# Fitting a nanobody to a helical patch on ENPP4

An aspartate on a helix of human ENPP4 sits cradled in hydrogen bonds from the CDR2 loop of a designed nanobody. Every structure and outcome here is a computed prediction of that interface, untested by experiment.

Target sequence: LPPKLLLVSFDGFRADYLKNYEFPHLQNFIKEGVLVEHVKNVFITKTFPNHYSIVTGLYEESHGIVANSMYDAVTKKHFSDSNDKDPFWWNEAVPIWVTNQLQENRSSAAAMWPGTDVPIHDTISSYFMNYNSSVSFEERLNNITMWLNNSNPPVTFATLYWEEPDASGHKYGPEDKENMSRVLKKIDDLIGDLVQRLKMLGLWENLNVIITSDHGMTQCSQDRLINLDSCIDHSYYTLIDLSPVAAILPKINRTEVYNKLKNCSPHMNVYLKEDIPNRFYYQHNDRIQPIILVADEGWTIVLNESSQKLGDHGYDNSLPSMHPFLAAHGPAFHKGYKHSTINIVDIYPMMCHILGLKPHPNNGTFGHTKCLLVDQWCI

Starting nanobody: EVQLVESGGGVVQPGRSLRLSCAASGFTVSSNWMGWVRQAPGKGLEWIGDIYSGGSRFYNPSLKSLVTISRDDSTNTLYLQMNSLRAEDTAIYYCATGKDYYSRAFDIWGKGTLVTVSS

Predicted complex (target, then binder):
């Protein structure tokens, strides 16, 4: 039988939620599989970039999805959550579901993973759902398990995306123990249902399952606002993205705009594109704007209005609060093994190995994930 | 001791709707996977659908548009809503659960409630 892999993301699942809340179903999943306690994600620590980094093994500058809001000056195209379907944005990389779909006698399936409802390099999975946040987890699970169980050619790679705990993390903040406990309990119940469904369909013993996330969440506050309008007039720039990484396209001389911003707040770093720290790997793409502003953790860049999320993400990827986790179970994985840290780009070459796919050139290091796999010697 | 008692059956006209109830005792309806099965006269058992402990629901594809499973934790009750009933829906309807969370089969059954769809 060909190897099969289901990749599941619960958006905004901060790594230390595992230590601070109870997850009987997820803990049982981990006990019989593997855990990576921290996944160092890519900068900026936003949803679209990090989901695409998982499936391409590339930093954002290389795969071209550099933020949740982007602008391309040559084509005059805009990208956003509500305007993400033009293949132009996605075609700078080849995600694993495309590589898998193109193999003889295999197909791919997708339930809402970012980018899976877009034809990329003229290829889309044989089975997919158009994105609609109103579609329940149970419907997503039913579709993905039906496709894994009953498709010809067989579905060997499948993705499943869920918007929580990210949505609730923004709404309540990660420090709201009462609300976050309720939200996370529901997620654990859904993980229990996922495992039960796979068992009921006879898929569990021969399916590899990865449960992971794109980023964490940090607490925000009305006491930690950076008012951009107090530093610079709107007329001097076009705002491409606002917080916590603002993307600034100057309308006047770039140096003049930089000078107006550089002392705006001690809680914000202002970078000319060429001065962005090398450790971010966030410089070499035309979609990265000439000036970016990077707020300190927990600070929010606003215009002249207060705007209130109680939690946010997108900050420096060295921050533990921005890191998700990874758990996995299946015939490719050890049982009861814990690993401290991998890079999010390492997930791609590991998945390619499990599926017997030739990885495209990427930034991941297969050696970082070898200890998770039964067919590899761990150092 | 685990017990399941169905109710709400009876005679109903074609095209109408009916809601069946399953009162559980000896366990919590949300603590395990539960479901509904029916048996028409002279026929074998036909699975209708399940609800898992986390609330996810799965249905027989042939019945999916006609039925809805729900539960009420406060009354410890499982429900089956049936719509647009037809003569072929005449059957004894059972609720059931497995012994544990990972069971593939129903081990514990109610006594059933008869639904007759007749003009």
């Amino acid at each position: 039988l060909p190897p099969k892999l289901l990749l599941v993301s619960f958006d905004g699942f901060r790594a230390d939620y595992l230590k601070n809340y109870e997850f009987p179903h997820l803990q049982n999943f981990i006990k019989e599989g593997v855990l990576v306690e921290h996944v160092k994600n890519v900068f900026i620590t936003k949803t679209f970039p990090n989901h695409y980094s998982i499936v391409t093994g590339l930093y954002e500058e290389s795969h071209g999805i550099v933020a949740n809001s982007m602008y391309d000056a040559v084509t005059k195209k805009h990208f956003s959550d509500s305007n993400d379907k033009d293949p132009f944005w996605w075609n700078e990389a080849v995600p694993i579901w495309v590589t898998n779909q193109l193999q003889e006698n295999r197909s791919s399936a997708a339930a809402m993973w970012p980018g899976t409802d877009v034809p990329i390099h003229d290829t889309i999975s044989s089975y997919f759902m158009n994105y609609n946040s109103s579609v329940s987890f149970e419907e997503r699970l039913n579709n993905i398990t039906m496709w894994l169980n009953n498709s010809n050619p067989p579905v060997t790679f499948a993705t499943l995306y869920w918007e929580e705990p990210d949505a609730s993390g923004h709404k309540y903040g990660p420090e709201d123990k009462e609300n976050m406990s309720r939200v996370l309990k529901k997620i654990d119940d859904l993980i229990g249902d996922l495992v039960q469904r796979l068992k009921m369909l006879g898929l569990w013993e021969n399916l590899n399952v990865i449960i992971t996330s794109d980023h964490g969440m940090t607490q925000c506050s009305q006491d930690r606002l950076i008012n951009l309008d107090s530093c610079i007039d709107h007329s001097y720039y076009t705002l491409i993205d606002l917080s916590p990484v603002a993307a600034i396209l100057p309308k006047i001389n770039r140096t003049e705009v930089y000078n107006k911003l550089k002392n705006c707040s001690p809680h914000m770093n202002v970078y000319l594109k060429e001065d962005i720290p090398n450790r971010f790997y966030y410089q070499h793409n035309d979609r990265i704007q000439p000036i970016i502003l990077v707020a300190d953790e927990g600070w929010t860049i606003v215009l002249n209005e207060s705007s209130q999320k109680l939690g946010d993400h997108g900050y420096d990827n060295s921050l533990p609060s921005m890191h998700p986790f990874l758990a996995a179970h299946g015939p490719a994985f050890h049982k009861g093994y814990k690993h401290s840290t991998i890079n999010i780009v390492d997930i791609y070459p590991m998945m390619c190995h499990i599926l017997g796919l030739k990885p495209h050139p990427n930034n991941g290091t297969f050696g970082h994930t070898k200890c998770l796999l039964v067919d590899q010697w761990c150092i | 001791e685990v017990q399941l008692v169905e109710s709400g059956g009876g005679v109903v006209q074609p095209g109408r709707s009916l809601r069946l109830s399953c009162a559980a005792s000896g366990f919590t309806v949300s603590s395990n996977w539960m479901g509904w099965v029916r048996q028409a006269p002279g026929k074998g058992l036909e699975w209708i659908g399940d609800i898992y402990s986390g609330g996810s629901r799965f249905y027989n594809p042939s019945l999916k548009s006609l039925v809805t499973i729900s539960r009420d934790d406060s009354t410890n009750t499982l429900y089956l809503q049936m719509n647009s009933l037809r003569a072929e829906d005449t059957a004894i309807y059972y609720c059931a659960t497995g012994k544990d969370y990972y069971s593939r089969a129903f081990d514990i059954w109610g006594k059933g409630t008869l639904v007759t769809v007749s003009s």

Numbering runs sequentially along each chain, not by an antibody scheme. The aspartate is target D193, held by binder G54, G55 and S56. Nearby, CDR3 reaches target Q196, K199 and M200. Each variant is built on the best design so far, called the template, and compared with it. All swaps are in the binder.

## 1. R104L

Binder R104, in CDR3, rests against target M200. Is the nanobody a worse binder after R104L?

Probably yes, the prediction says, and the template stays. Leucine contacts target K199 and M200, but binder Y102 loses its hydrogen bond to target N28, which may offset the added packing.

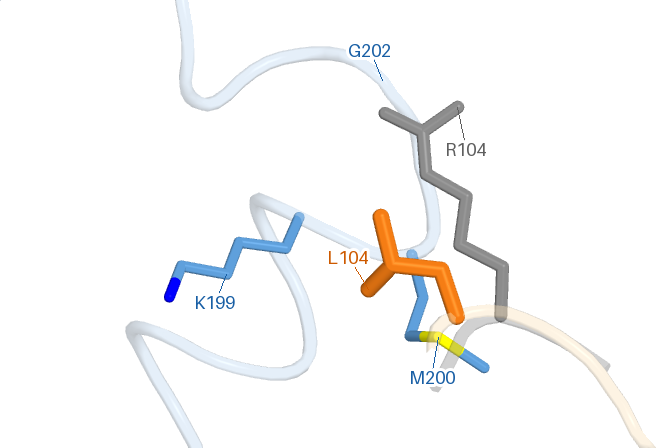
R104L beside target K199, M200 and G202, with the old side chain gray, the new one orange and target residues blue. These views use one predicted model apiece and draw its polar contacts as dashes; the description keeps to bonds found in a majority of the models.

## 2. G35S/T97R/R104I

Binder G35 in CDR1 and T97 in CDR3 have no stable target contact, while R104 touches target M200. Is G35S/T97R/R104I likely to harm binding?

Yes, severe harm is predicted, and the variant is dropped. The nanobody cannot be placed reliably, so no contacts reveal which swap is responsible.

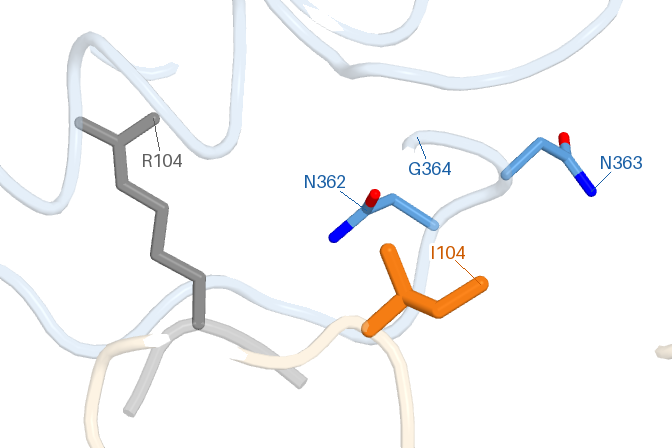
R104I near target N362, N363 and G364, with the old binder laid onto the new pose.

## 3. R104L/A105Y

Binder R104 meets target M200, and its neighbor A105 makes no lasting contact. Suppose R104L/A105Y is introduced: what happens to binding?

It is expected to weaken greatly, so the template stands. No dependable pose emerges. Because R104L alone keeps a pose, the bulky tyrosine may be disturbing CDR3, at least alongside leucine.

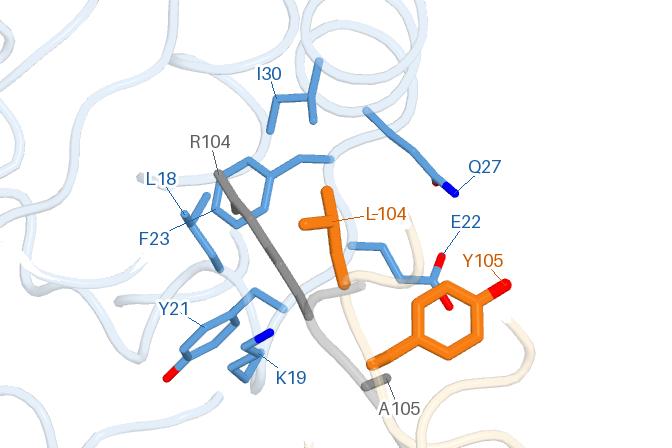
R104L/A105Y near target Y21, E22 and F23, with the old binder superimposed on the new pose.

## 4. Y101L/R104L

Binder Y101, in CDR3, lies against target H25 and Q196 and hydrogen-bonds to Q196 and the G192 backbone. Binder R104 touches target M200. What does Y101L/R104L do to target engagement?

Little change is predicted, and the template is kept. Binder L101 only grazes target H25 and Q196, while binder L104 contacts target K199 and M200. A new hydrogen bond from the binder's S103 backbone to target Q196 may compensate for the missing tyrosine.

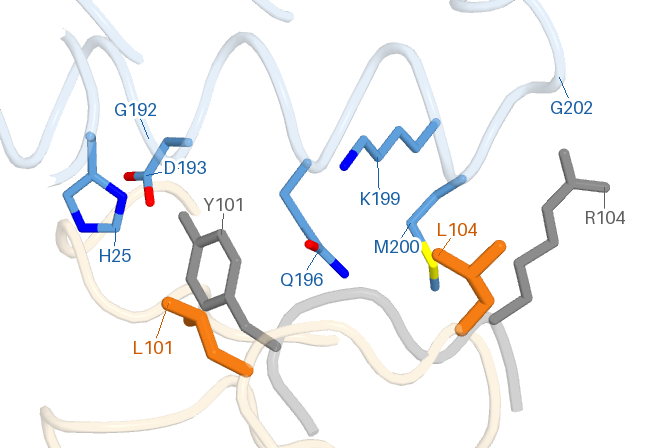
Y101L/R104L with target H25, Q196, K199 and M200.

## 5. N32Y/Y101F

Binder N32, in CDR1, has no regular partner, while Y101 engages target H25, G192 and Q196. Does the nanobody bind worse after N32Y/Y101F?

Yes, it is predicted to bind far worse, and both swaps are discarded. Its placement becomes uncertain. Since the leucine variant manages without the Y101 hydroxyl, added bulk at position 32 is a plausible cause, though neither swap is tested alone.

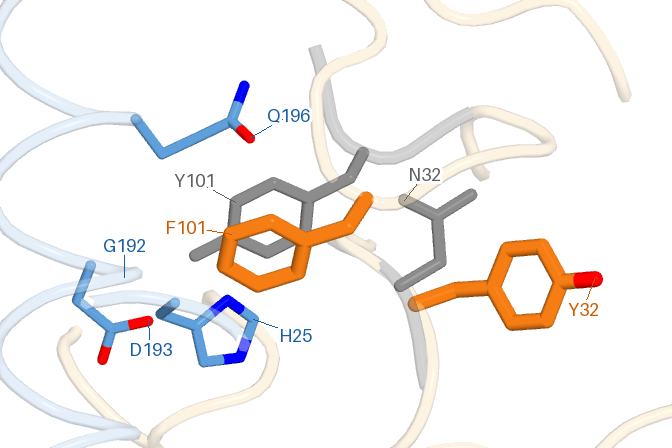
N32Y/Y101F with target H25, G192, D193 and Q196.

## 6. W33F/S53Y

Binder W33, in CDR1, leans on target M200, and binder S53, in CDR2, just brushes target D193. Is W33F/S53Y likely to be harmful?

No, it is predicted to help, and this variant becomes the template. Binder F33 contacts target Q196 and M200. Binder Y53 spreads over target H25, D189, G192 and Q196, hydrogen-bonding to Q196 and, through backbone, to D193. A large ring with a polar tip plausibly suits the space over a helical glycine, though the swaps share the credit.

CDR3 also adjusts. Binder Y101 trades target G192 and Q196 for N28, and binder S103 gains a backbone hydrogen bond to target Q196.

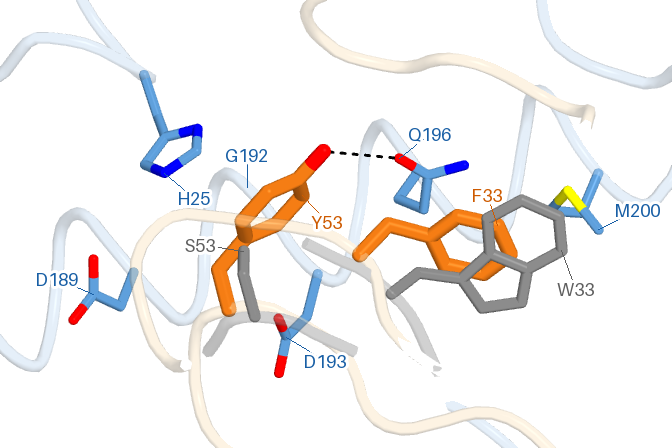
W33F/S53Y with target H25, D189, G192, D193, Q196 and M200.

## 7. F33W/Y53A/R104L

Binder F33 touches target Q196 and M200, Y53 covers the patch around target G192, and R104 skims target K199 and M200. What would F33W/Y53A/R104L do to binding?

Predicted binding probably weakens, so the template holds. The pose shifts: binder W33 meets target M200, L104 meets target K199, and A53 scarcely reaches target D193. Binder Y101 leaves target N28. Alanine's inability to cover the tyrosine's patch may contribute.

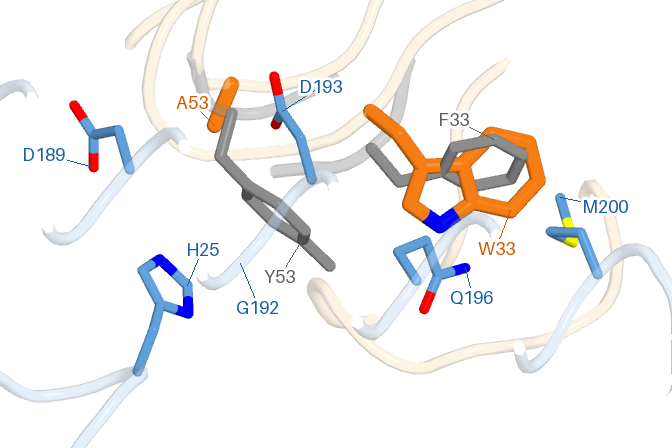
F33W/Y53A with target H25, D189, G192, D193, Q196 and M200.

## 8. Y52V/G54N/Y102S

Binder Y52 lies across target D193, Q196 and R197. The binder's G54 backbone hydrogen-bonds to target K186 and D193, and binder Y102 grazes target K199. How does Y52V/G54N/Y102S affect engagement?

Much weaker engagement is predicted, and the variant is set aside. Without a trustworthy pose the cause is conjecture, but valine offers less surface than tyrosine, and replacing glycine may strain the CDR2 turn.

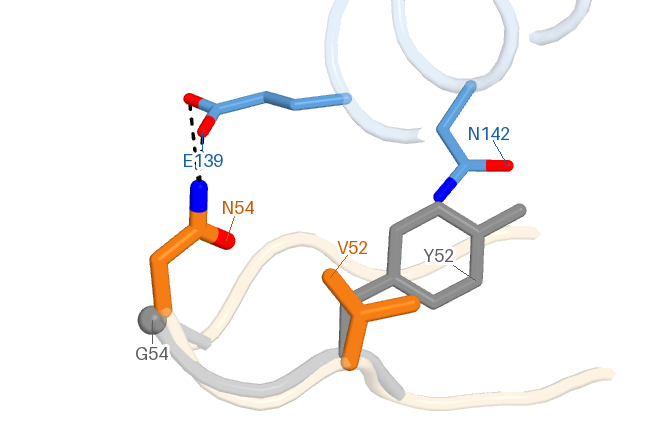
Y52V/G54N near target E139 and N142, with the old binder laid onto the new pose.

## 9. G55R/F58D/Y101I/R104Q

Binder G55 brushes target E138 and D193, and binder F58 nestles against target L141, N142 and R197. In CDR3, Y101 contacts target N28 and R104 skims target K199 and M200. Is the nanobody a worse binder after G55R/F58D/Y101I/R104Q?

Yes, far worse by prediction, and nothing is carried forward. No reliable pose is found. Putting aspartate where a ring covers a target leucine could be costly, but the simultaneous swaps prevent assigning blame.

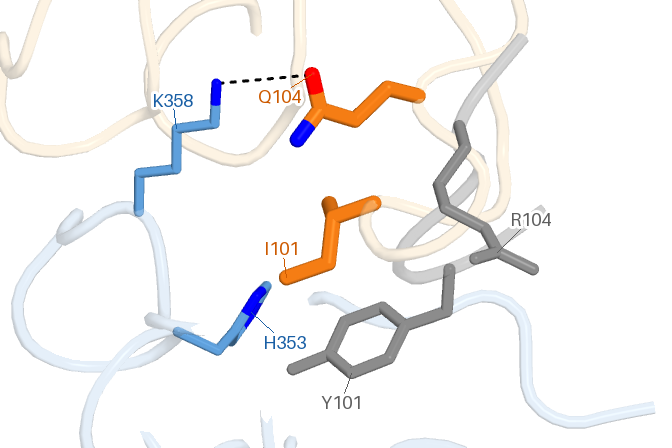
Y101I/R104Q near target H353 and K358, with the old binder superimposed on the new pose.

## 10. F33W/Y53S/R104Y

Binder F33 contacts target Q196 and M200, Y53 lies over target G192 and its neighbors, and R104 lightly touches target K199 and M200. Is F33W/Y53S/R104Y likely to hurt binding?

Yes, a large loss is predicted, and the template remains. Binder W33 keeps the same partners and Y104 presses on target K199 and M200. However, binder S53 only grazes target H25 and D193, and binder Y101 loses target N28. Shrinking position 53 may again matter, though tyrosine at 104 could carry its own cost.

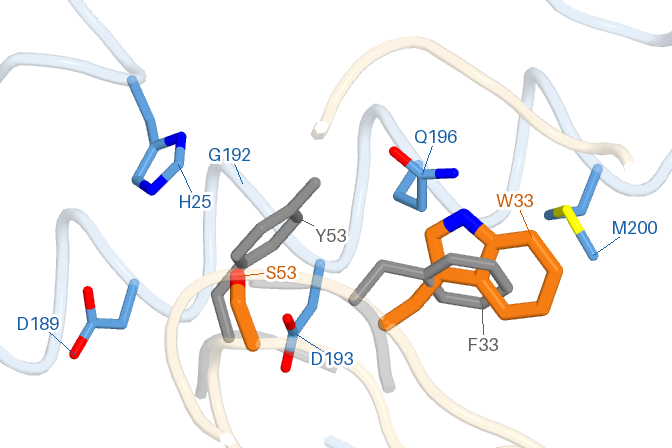
F33W/Y53S with target H25, D189, G192, D193, Q196 and M200.

## 11. F33W/T97K/Y102E/R104I

Binder F33 contacts target Q196 and M200, while binder T97 has no stable partner. Binder Y102 and R104 both skim target K199, the latter also target M200. Suppose F33W/T97K/Y102E/R104I is introduced: how does binding respond?

It is expected to improve, making this the template. Binder E102 forms a salt bridge with target K199, and binder I104 sits against target K199 and M200. Binder W33 keeps the same partners, and K97 finds none. Pairing the lysine's charge while covering nearby nonpolar surface may explain the gain, though no swap is isolated.

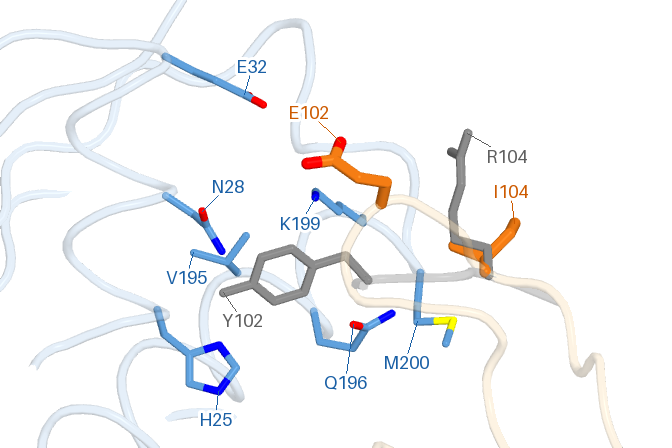
Y102E/R104I with target N28, Q196, K199 and M200.

## 12. S31D/G35S/I104R/I108H

Binder S31 and G35 in CDR1 and I108 in CDR3 make no lasting target contact, while I104 rests on target K199 and M200. What does S31D/G35S/I104R/I108H mean for engagement?

Stronger engagement is predicted, and all four swaps enter the template. Binder D31 just reaches target K185, R104 grazes target M200, and S35 and H108 have no steady partners. Binder Y101 and E102 gain backbone hydrogen bonds to target Q196, and Y101 settles against target K199. The swapped residues' own contacts explain little, so the benefit may come indirectly, through the shape of CDR3.

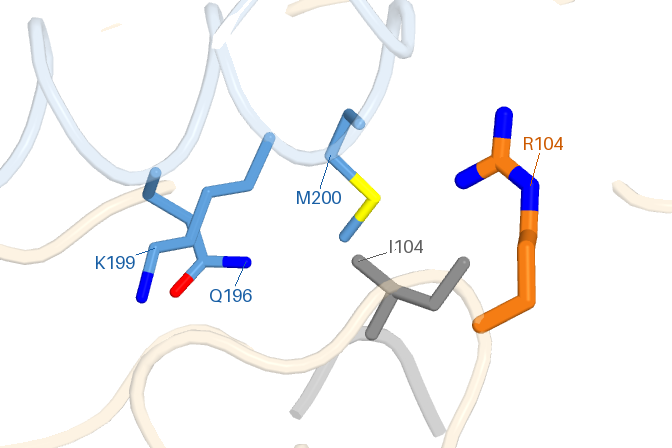
I104R with target Q196, K199 and M200.

## 13. W33N

Binder W33 hydrogen-bonds to target Q196 and lies against both it and target M200. Does the nanobody bind worse after W33N?

Yes, predicted binding is worse, so tryptophan stays. Asparagine keeps the contacts with target Q196 but misses M200. Binder Y53 also loses its hold on target Q196, and binder G54 its hydrogen bond to target K186. This lone swap suggests that a ring here both covers the methionine and steadies CDR2.

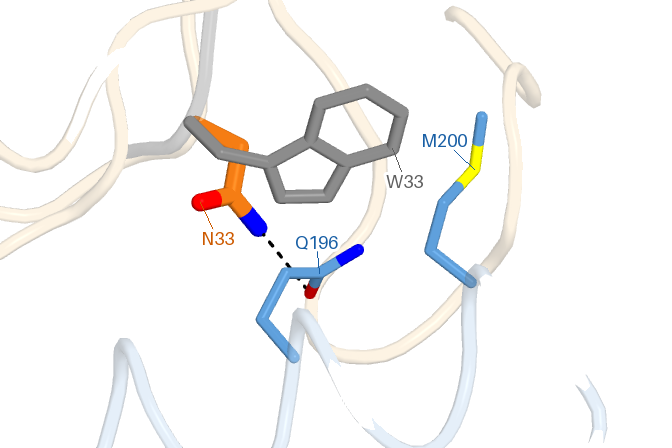
W33N with target Q196 and M200.

## 14. E102Q/R104I

Binder E102 now makes a backbone hydrogen bond to target Q196, and binder R104 brushes target M200. Is E102Q/R104I likely to be harmful?

No, it is predicted to be about neutral, and the template is retained. Binder Q102 grazes target K199, and binder I104 contacts target K199 and M200. Binder Y101 loses contact with target V195 and hydrogen bonds to target H25 and Q196. The gains and losses may cancel.

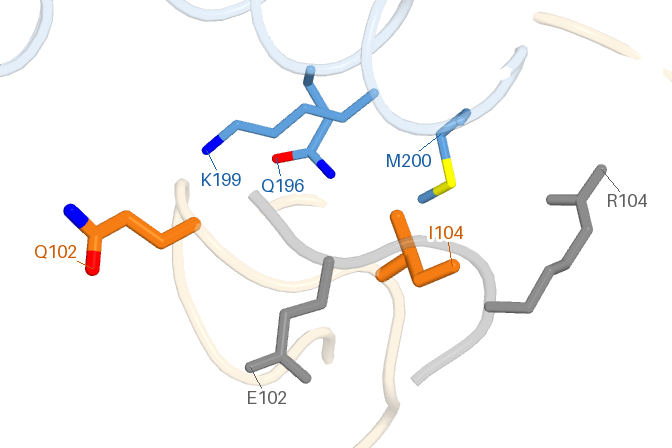
E102Q/R104I with target Q196, K199 and M200, the old binder laid onto the new pose.

## What this target wants

The best design overall is variant 12, predicted to bind far better than the start, from which it differs by S31D/G35S/S53Y/T97K/Y102E/I108H.

Final sequence: EVQLVESGGGVVQPGRSLRLSCAASGFTVSDNWMSWVRQAPGKGLEWIGDIYYGGSRFYNPSLKSLVTISRDDSTNTLYLQMNSLRAEDTAIYYCAKGKDYESRAFDHWGKGTLVTVSS

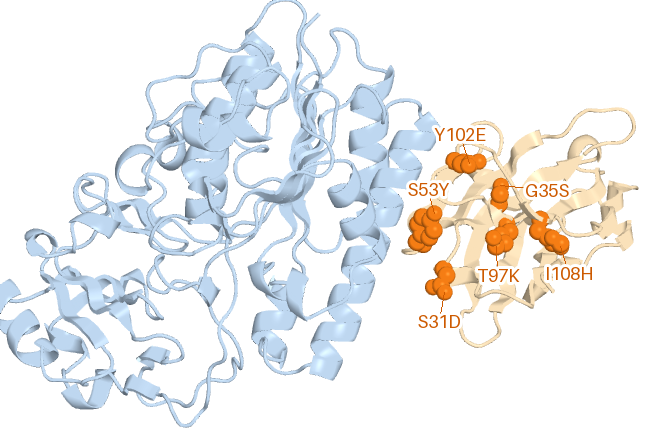
The final complex, with the target pale blue, the binder pale orange and side chains that differ from the start as orange spheres.

The predictions favor an interface built around CDR2. Small binder residues at 54 to 56 hydrogen-bond to target D193, and binder R57 pairs with target E138. Aromatic rings at binder 52, 53 and 58 cover the helical surface, and every improving variant carries Y53. Binder position 33 favors tryptophan or phenylalanine against target Q196 and M200.

CDR3 appears more tolerant. Binder Y101 reaches target H25, N28, V195 and K199, while the loop's backbone bonds to target Q196. Glutamate suits binder position 102, although its salt bridge does not persist in the final design. Arginine and isoleucine at 104 both occur in improving variants, so extra packing there is no guarantee of a gain.

The predictions argue against a small polar residue at binder 33. Less directly, because these swaps come in groups, they discourage shrinking 52 or 53, replacing the glycines at 54 and 55, putting aspartate at 58, and adding bulky rings at 32, 104 or 105.